# Tuning a nanobody against a CRM domain-containing protein

The target is a CRM domain-containing protein from an endosymbiont of *Galathealinum brachiosum*: MPLSKPQMKHLVSLTHNLKAVIMIGQNGLTENILKELEIALDFHELVKIKIASGDKGTLNQIIEQLIHKTSAEKVKAIGKTLTLFRRNTQKPKIDLPKR

The starting nanobody is: QVQLQESGGGLVQAGGSLRLSCAASGTTSDIIAMGWYRQAPGKERELVAGIYLERYTKYADSVKGRFTISRDNAKNTVYLQMNSLKPEDTAVYYCAVSEYFSFLFSGEYLYWGQGTQVTVSS

Here is the predicted structure of the unmutated complex.
Amino acid sequence: MPLSKPQMKHLVSLTHNLKAVIMIGQNGLTENILKELEIALDFHELVKIKIASGDKGTLNQIIEQLIHKTSAEKVKAIGKTLTLFRRNTQKPKIDLPKR
Amino acid sequence: QVQLQESGGGLVQAGGSLRLSCAASGTTSDIIAMGWYRQAPGKERELVAGIYLERYTKYADSVKGRFTISRDNAKNTVYLQMNSLKPEDTAVYYCAVSEYFSFLFSGEYLYWGQGTQVTVSS
């Protein structure tokens, strides 16, 4: 079920103090990093990713791959950081406002 | 700015057990992943076991069922219980910690200990 506008606004507000726990370095997006991100999303729901790869074209391709492969919602992308959200319906972590 | 102190290595007979410990000190508030790598002479350093936030663990296939990783967050200490040791487990064992989850699979952005020798005789 897609996020409502109030829910997305709430998630965006949480990104200010969020620490990145995934780093994608010069080797780009690998299967190992994807496995790590899947676990982090299940564990935290809201995950900030630092993408220290090359140019802007590569950055955008990595962002598109991450969203596609995880089915997560893009909450914020600014500079070399990306914040994704994916609800864990079994063990919800973040309180979301009503739809 | 993180310092790691390993202990517990040594010489042991095949079939025996050892328990490695690694205490982290310094700027430890950002550490979310801890683990153990090993390196035998002439071989690449390989992940043995890792733990993320006390709950997610990963083991090398060669040690599954024999080794157990655990963590004491109050002491910023990670342990490796090594049972049923084999001569092929002989290596220098390195403690590693990371601010990032990517440590457990990708092996990047790690702080490393100095290493402790484990020798398993037949």
């Amino acid at each position: 079920m897609p996020l409502s506008k109030p829910q997305m606004k709430h998630l965006v507000s949480l990104t200010h103090n969020l620490k990145a726990v995934i780093m994608i370095g010069q080797n780009g997006l690998t299967e190992n990093i994807l496995k790590e991100l899947e676990i982090a999303l299940d564990f935290h729901e809201l995950v900030k990713i630092k993408i220290a790869s090359g140019d802007k074209g590569t950055l955008n391709q990595i962002i598109e791959q991450l969203i596609h492969k995880t089915s997560a919602e893009k909450v914020k992308a600014i500079g070399k950081t990306l914040t994704l959200f994916r609800r864990n319906t079994q063990k919800p972590k973040i309180d979301l406002p009503k739809r | 700015q993180v310092q790691l102190q390993e202990s517990g290595g040594g010489l042991v007979q095949a079939g025996g057990s050892l328990r490695l410990s690694c205490a982290a000190s310094g700027t430890t508030s950002d550490i979310i992943a801890m683990g153990w790598y090993r390196q035998a002479p002439g071989k690449e350093r390989e992940l043995v076991a890792g733990i993320y936030l006390e709950r997610y663990t990963k083991y090398a296939d060669s040690v599954k069922g024999r080794f157990t990783i655990s963590r004491d967050n109050a002491k910023n200490t990670v342990y490796l219980q090594m049972n049923s040791l084999k001569p092929e487990d002989t290596a220098v064992y390195y403690c590693a910690v990371s601010e990032y989850f990517s440590f457990l699979f990708s092996g990047e952005y790690l702080y490393w200990g100095q290493g402790t020798q484990v020798t398993v005789s037949s």

The site on the target has two main parts. One is a loop and strand running from K19 through V21, I22 and M23. The other is a helix that presents polar N32, K35 and E36, followed by I39, F43 and H44.

Every structure and binding outcome here is computed rather than measured. Residues are numbered sequentially along each chain, not by an antibody scheme. Each trial makes a change in one of the nanobody's binding loops (CDRs) and is compared with the best design so far.

## 1. What does Y to N at position 100 do?

Prediction: The design is predicted to bind much worse. In CDR3, Y100 lies against the target's A20, V21, I22 and M23, whereas with asparagine the nanobody cannot be placed reliably. A small polar side chain probably cannot cover this nonpolar stretch as the ring does.

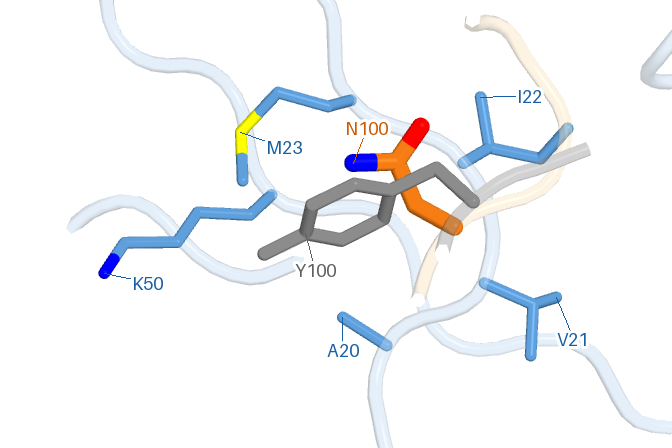
Y to N at position 100, with the old side chain in gray, the new one in orange, and target A20, V21, I22, M23 and K50 in blue. Here and below, any dashes link polar atoms that lie close in one sampled model; the text follows the consensus of the predictions, so the two can differ.

## 2. How does Y to D at position 109 fare?

Prediction: Binding is expected to be worse. Y109 in CDR3 rests on the target's M23, which aspartate only grazes. A short, charged group is likely a poor partner for the greasy methionine.

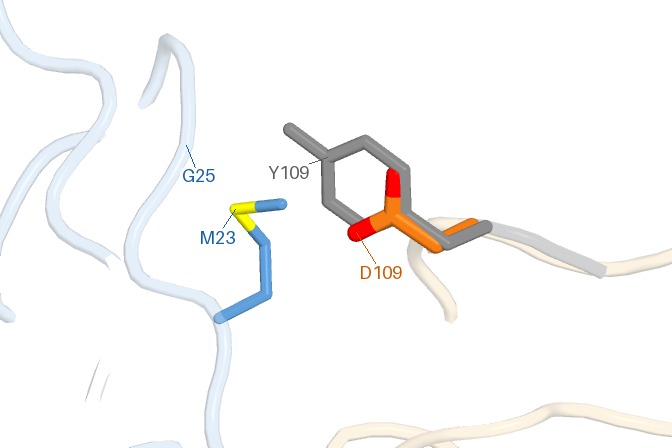
Y to D at position 109, beside target M23 and G25.

## 3. What about Y to V at position 109?

Prediction: This version is also predicted to bind worse. Valine keeps no lasting contact with M23 or any other target residue. Together with the aspartate result, this suggests that the position needs reach as well as a nonpolar surface.

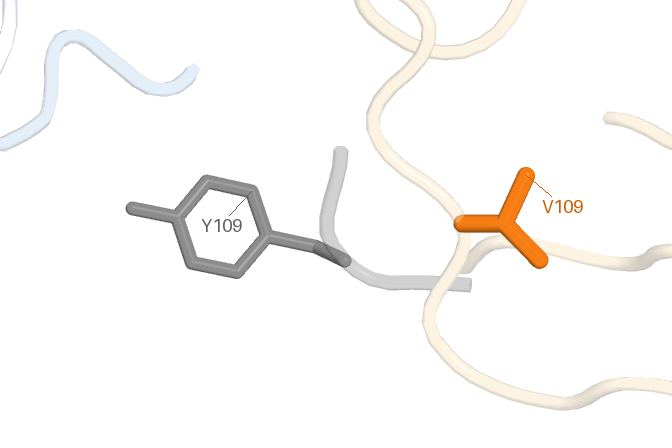
Y to V at position 109, with the old nanobody laid onto the new pose and no target residue near enough to draw.

## 4. What happens with F to I at position 101?

Prediction: The nanobody is predicted to bind better, and the change is kept. Both versions of this CDR3 residue form a backbone-to-backbone hydrogen bond with the target's V21 and nestle against its I22, E36 and I39. Branched isoleucine may fit more comfortably between strand and helix, but the unchanged contacts do not explain the gain.

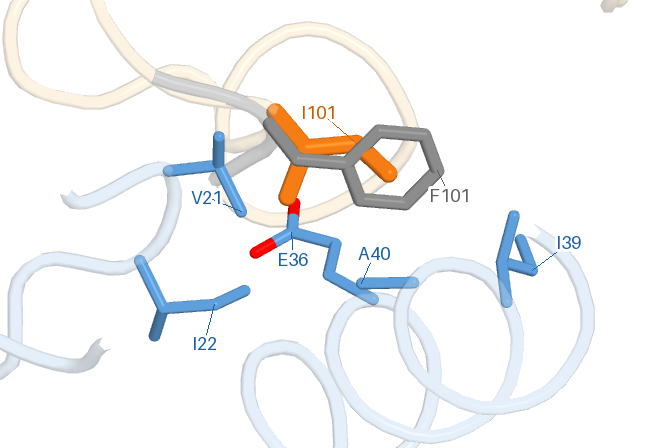
F to I at position 101, among target V21, I22, E36, I39 and A40.

## 5. What follows from S to Y at position 102?

Prediction: Modelled binding is much worse. S102 in CDR3 only brushes the target's E36, yet tyrosine leaves the complex without a dependable arrangement. The ring may be too bulky for the space.

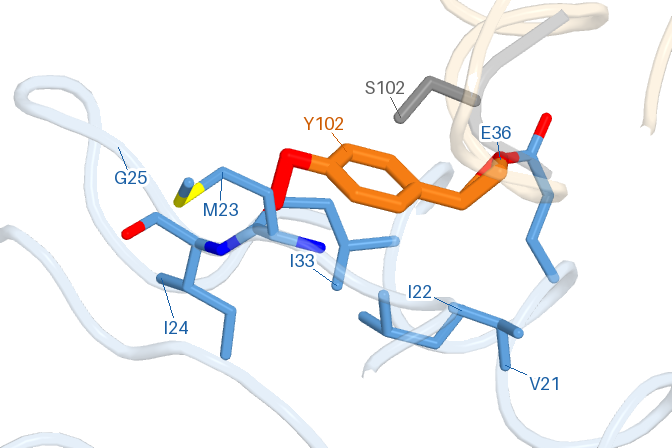
S to Y at position 102, near target V21 to G25, I33 and E36.

## 6. What does S to D at position 106 do?

Prediction: The design is predicted to bind much worse. S106 in CDR3 hydrogen-bonds to the target's E36 through both backbone and side chain. Aspartate loses both bonds, plausibly because the negative charges repel. Other contacts go too, including nanobody I101 against target I39.

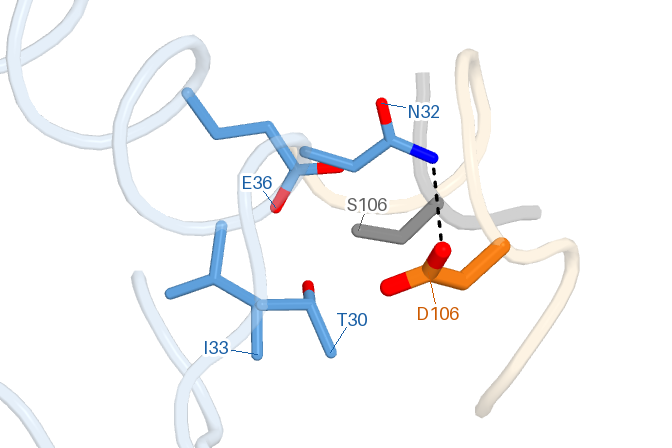
S to D at position 106, with target T30, N32, I33 and E36.

## 7. How does Y to F at position 52 fare?

Prediction: Expected binding is worse. Y52 in CDR2 leans on the target's H44 and hydrogen-bonds to it. Phenylalanine, which lacks the hydroxyl, holds no stable contact. Nanobody L53 and L104 pick up contacts with target H44 and I39, respectively, but apparently do not compensate.

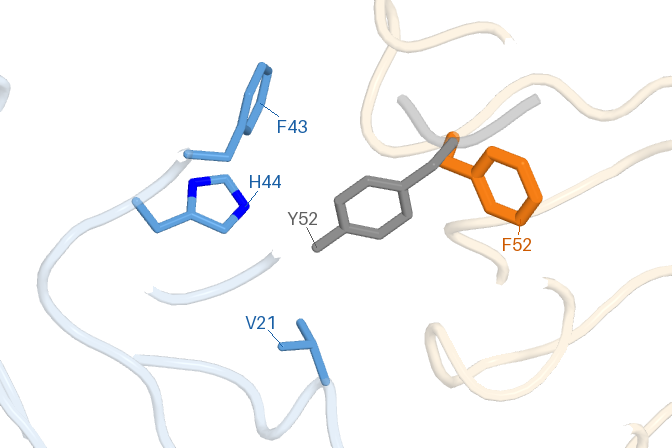
Y to F at position 52, near target V21, F43 and H44.

## 8. What about S to G at position 106?

Prediction: With glycine, the nanobody is predicted to bind much worse. Serine's hydrogen bonds to the target's E36 disappear, as does the backbone bond from nanobody F105 to that glutamate. Glycine has no hydroxyl to offer and may also loosen the loop.

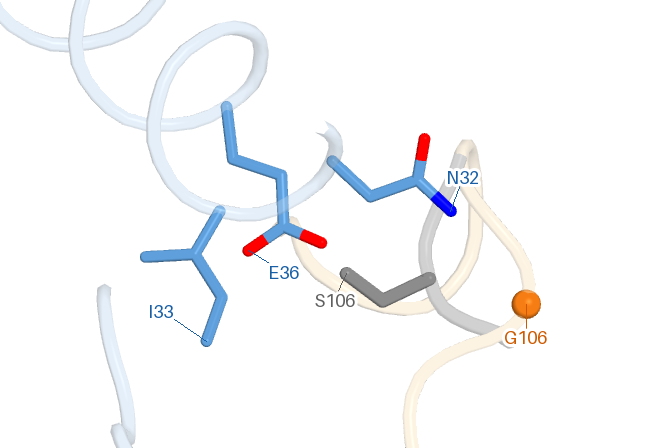
S to G at position 106, with target N32, I33 and E36.

## 9. What happens with Y to M at position 56?

Prediction: Computed binding is about the same, and Y56 stays. Either side chain at this CDR2 position sits against the target's I39, so a flexible nonpolar chain seems able to replace the ring. A hydrogen bond from nanobody E108 to target N27 is lost at no evident cost.

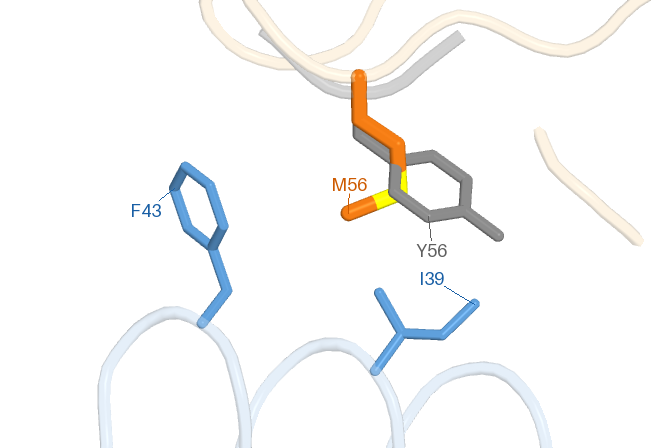
Y to M at position 56, beside target I39 and F43.

## 10. What follows from S to Y at position 106?

Prediction: This variant is predicted to bind much worse. Tyrosine merely skims the target's N32 and E36, and nanobody positions 105 and 106 both lose their hydrogen bonds to E36. The large ring probably keeps the loop from settling against the helix.

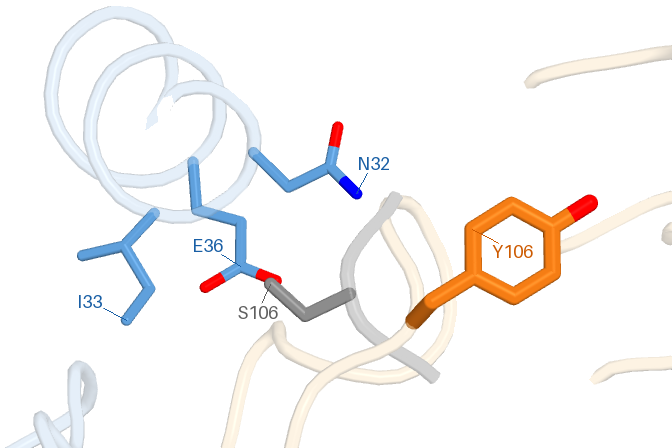
S to Y at position 106, with target N32, I33 and E36.

## 11. What does G to D at position 107 do?

Prediction: The change makes predicted binding much worse. Neither residue at this CDR3 position stays in touch with the target, so the effect looks indirect. Nanobody S106 loses its bonds to target E36 and I101 leaves target I39, although Y109 gains contact with target G25. Glycine may permit a loop shape that aspartate disfavors.

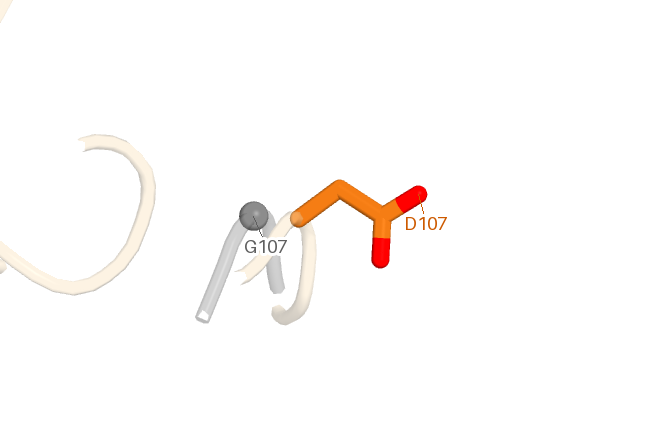
G to D at position 107, with no target residue close enough to show.

## 12. How does R to L at position 55 fare?

Prediction: The design is predicted to bind better, so L55 joins I101 in the best design so far. Both side chains at this CDR2 position lie on the target's F43, and nonpolar leucine plausibly suits that ring better than charged arginine. The gain comes despite losing the bond from nanobody E108 to target N27.

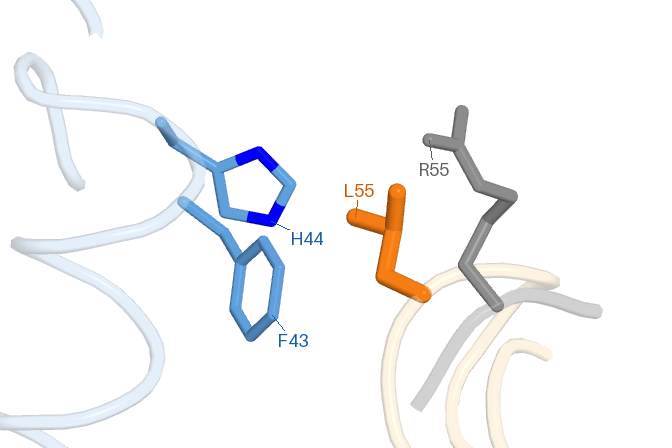
R to L at position 55, beside target F43 and H44.

## 13. What about Y to M at position 52?

Prediction: Binding is computed to be much worse. Tyrosine touches and hydrogen-bonds to the target's H44, while the methionine version yields no trustworthy placement. Having neither ring nor hydroxyl likely removes an anchor for CDR2.

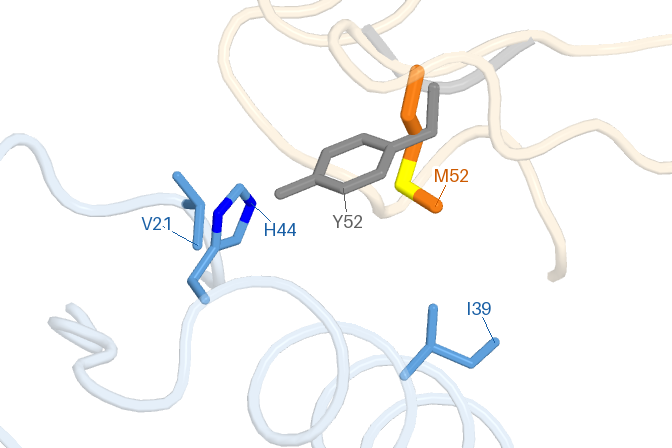
Y to M at position 52, near target V21, I39 and H44.

## 14. What happens with L to G at position 104?

Prediction: The nanobody is predicted to bind much worse. L104 in CDR3 makes only glancing contact with target E36 and I39, and glycine just reaches target N32. Contacts shift elsewhere: nanobody E99 and F105 lose backbone bonds to target K19 and N32, while new ones include a salt bridge from nanobody D30 to target K19. Leucine may mainly support the loop's shape.

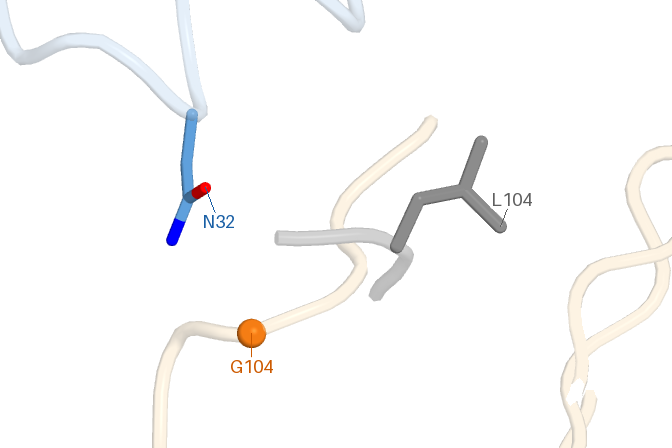
L to G at position 104, near target N32, with the old nanobody laid onto the new pose.

## 15. What does Y to F at position 52 do alongside L55?

Prediction: This time, modelled binding is much worse. The link to the target's H44 is lost again, and phenylalanine only grazes its E36. CDR3 also gives up contacts with target K19, N32 and I39, although nanobody D30 gains a salt bridge to K19. All the trials at this position point to a role for tyrosine's hydroxyl.

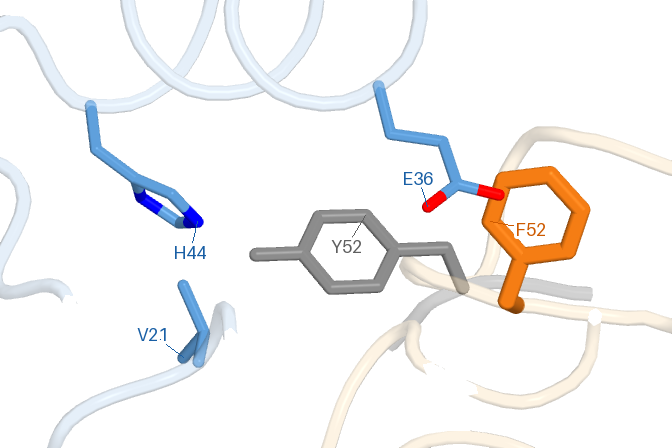
Y to F at position 52, near target V21, E36 and H44.

## 16. What follows from S to N at position 102?

Prediction: With asparagine, the design is predicted to bind better, and the change is carried forward. Serine's faint contact with the target's E36 gives way to a hydrogen bond with the backbone of its M23. Asparagine seems long enough to reach the strand without the bulk of tyrosine.

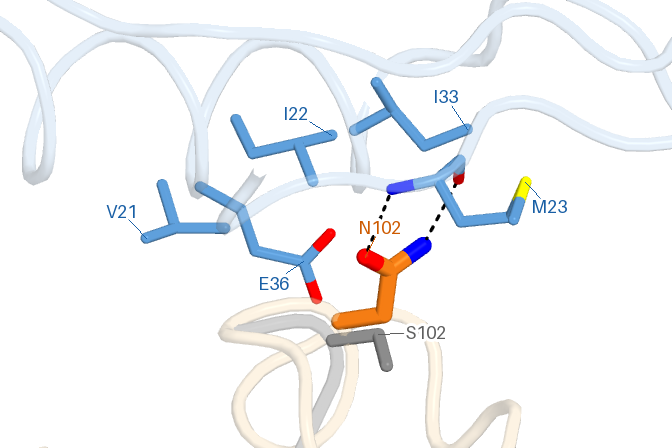
S to N at position 102, among target V21, I22, M23, I33 and E36.

## 17. How does S to N at position 106 fare?

Prediction: Expected binding is worse. Asparagine keeps both hydrogen bonds to the target's E36 and adds contact with its N32, so the contacts do not account for the drop. Keeping those bonds may be why it costs less than aspartate, glycine or tyrosine.

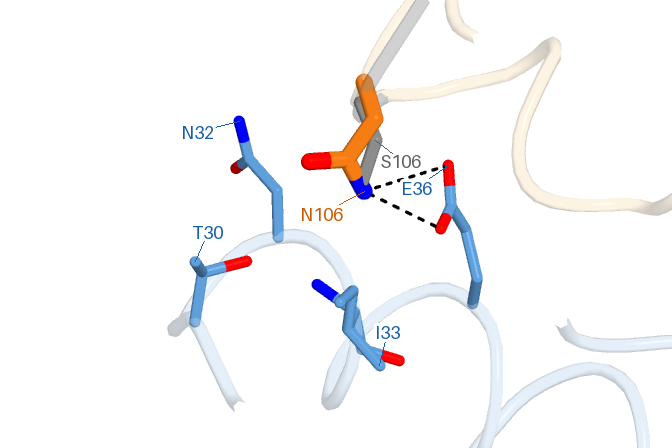
S to N at position 106, with target T30, N32, I33 and E36.

## 18. What about L to V at position 55?

Prediction: The two versions are predicted to bind about equally well, and L55 stays. Valine rests on the target's F43 as leucine does, suggesting that either nonpolar side chain serves.

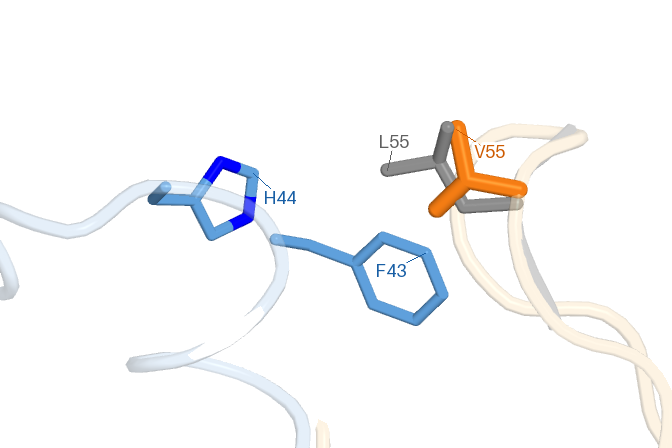
L to V at position 55, beside target F43 and H44.

## The resulting design

The best design overall combines F to I at position 101, R to L at position 55 and S to N at position 102. It is predicted to bind much better than the starting nanobody, and its interface is modelled with confidence.

Its sequence is: QVQLQESGGGLVQAGGSLRLSCAASGTTSDIIAMGWYRQAPGKERELVAGIYLELYTKYADSVKGRFTISRDNAKNTVYLQMNSLKPEDTAVYYCAVSEYINFLFSGEYLYWGQGTQVTVSS

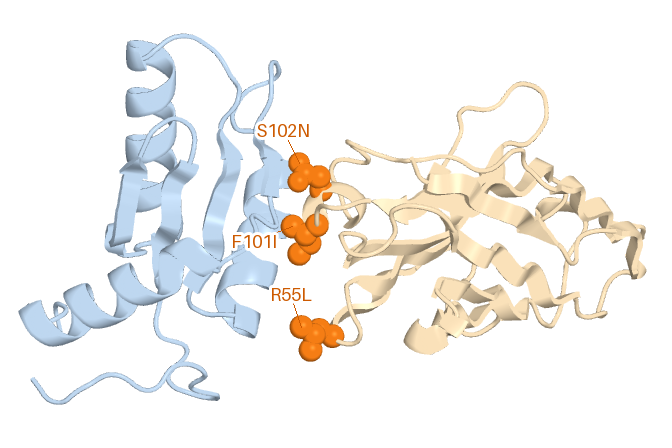
The whole final complex, with the target in pale blue, the nanobody in pale orange and the changed side chains as orange spheres.

## What this target wants from a binder

Along the target's loop and strand, the predictions favor large aromatic side chains at nanobody positions 100 and 109, covering target V21 to M23. They also favor isoleucine at 101, bridging strand and helix, and a modest polar side chain at 102 that can reach the target's backbone.

On the helix, they favor serine at 106, hydrogen-bonded to target E36 alongside the backbone of nanobody F105, and tyrosine at 52, bonded to target H44. The target's F43 and I39 are more forgiving, accepting leucine or valine at nanobody position 55 and tyrosine or methionine at 56.

The predictions argue against shrinking 100 or 109, putting a bulky ring at 102 or 106, placing negative charge at 106 or 107, and removing the hydroxyl at 52 or 106. They also favor keeping nanobody L104 and G107, which make little or no contact themselves but may hold CDR3 in the shape that fits this site.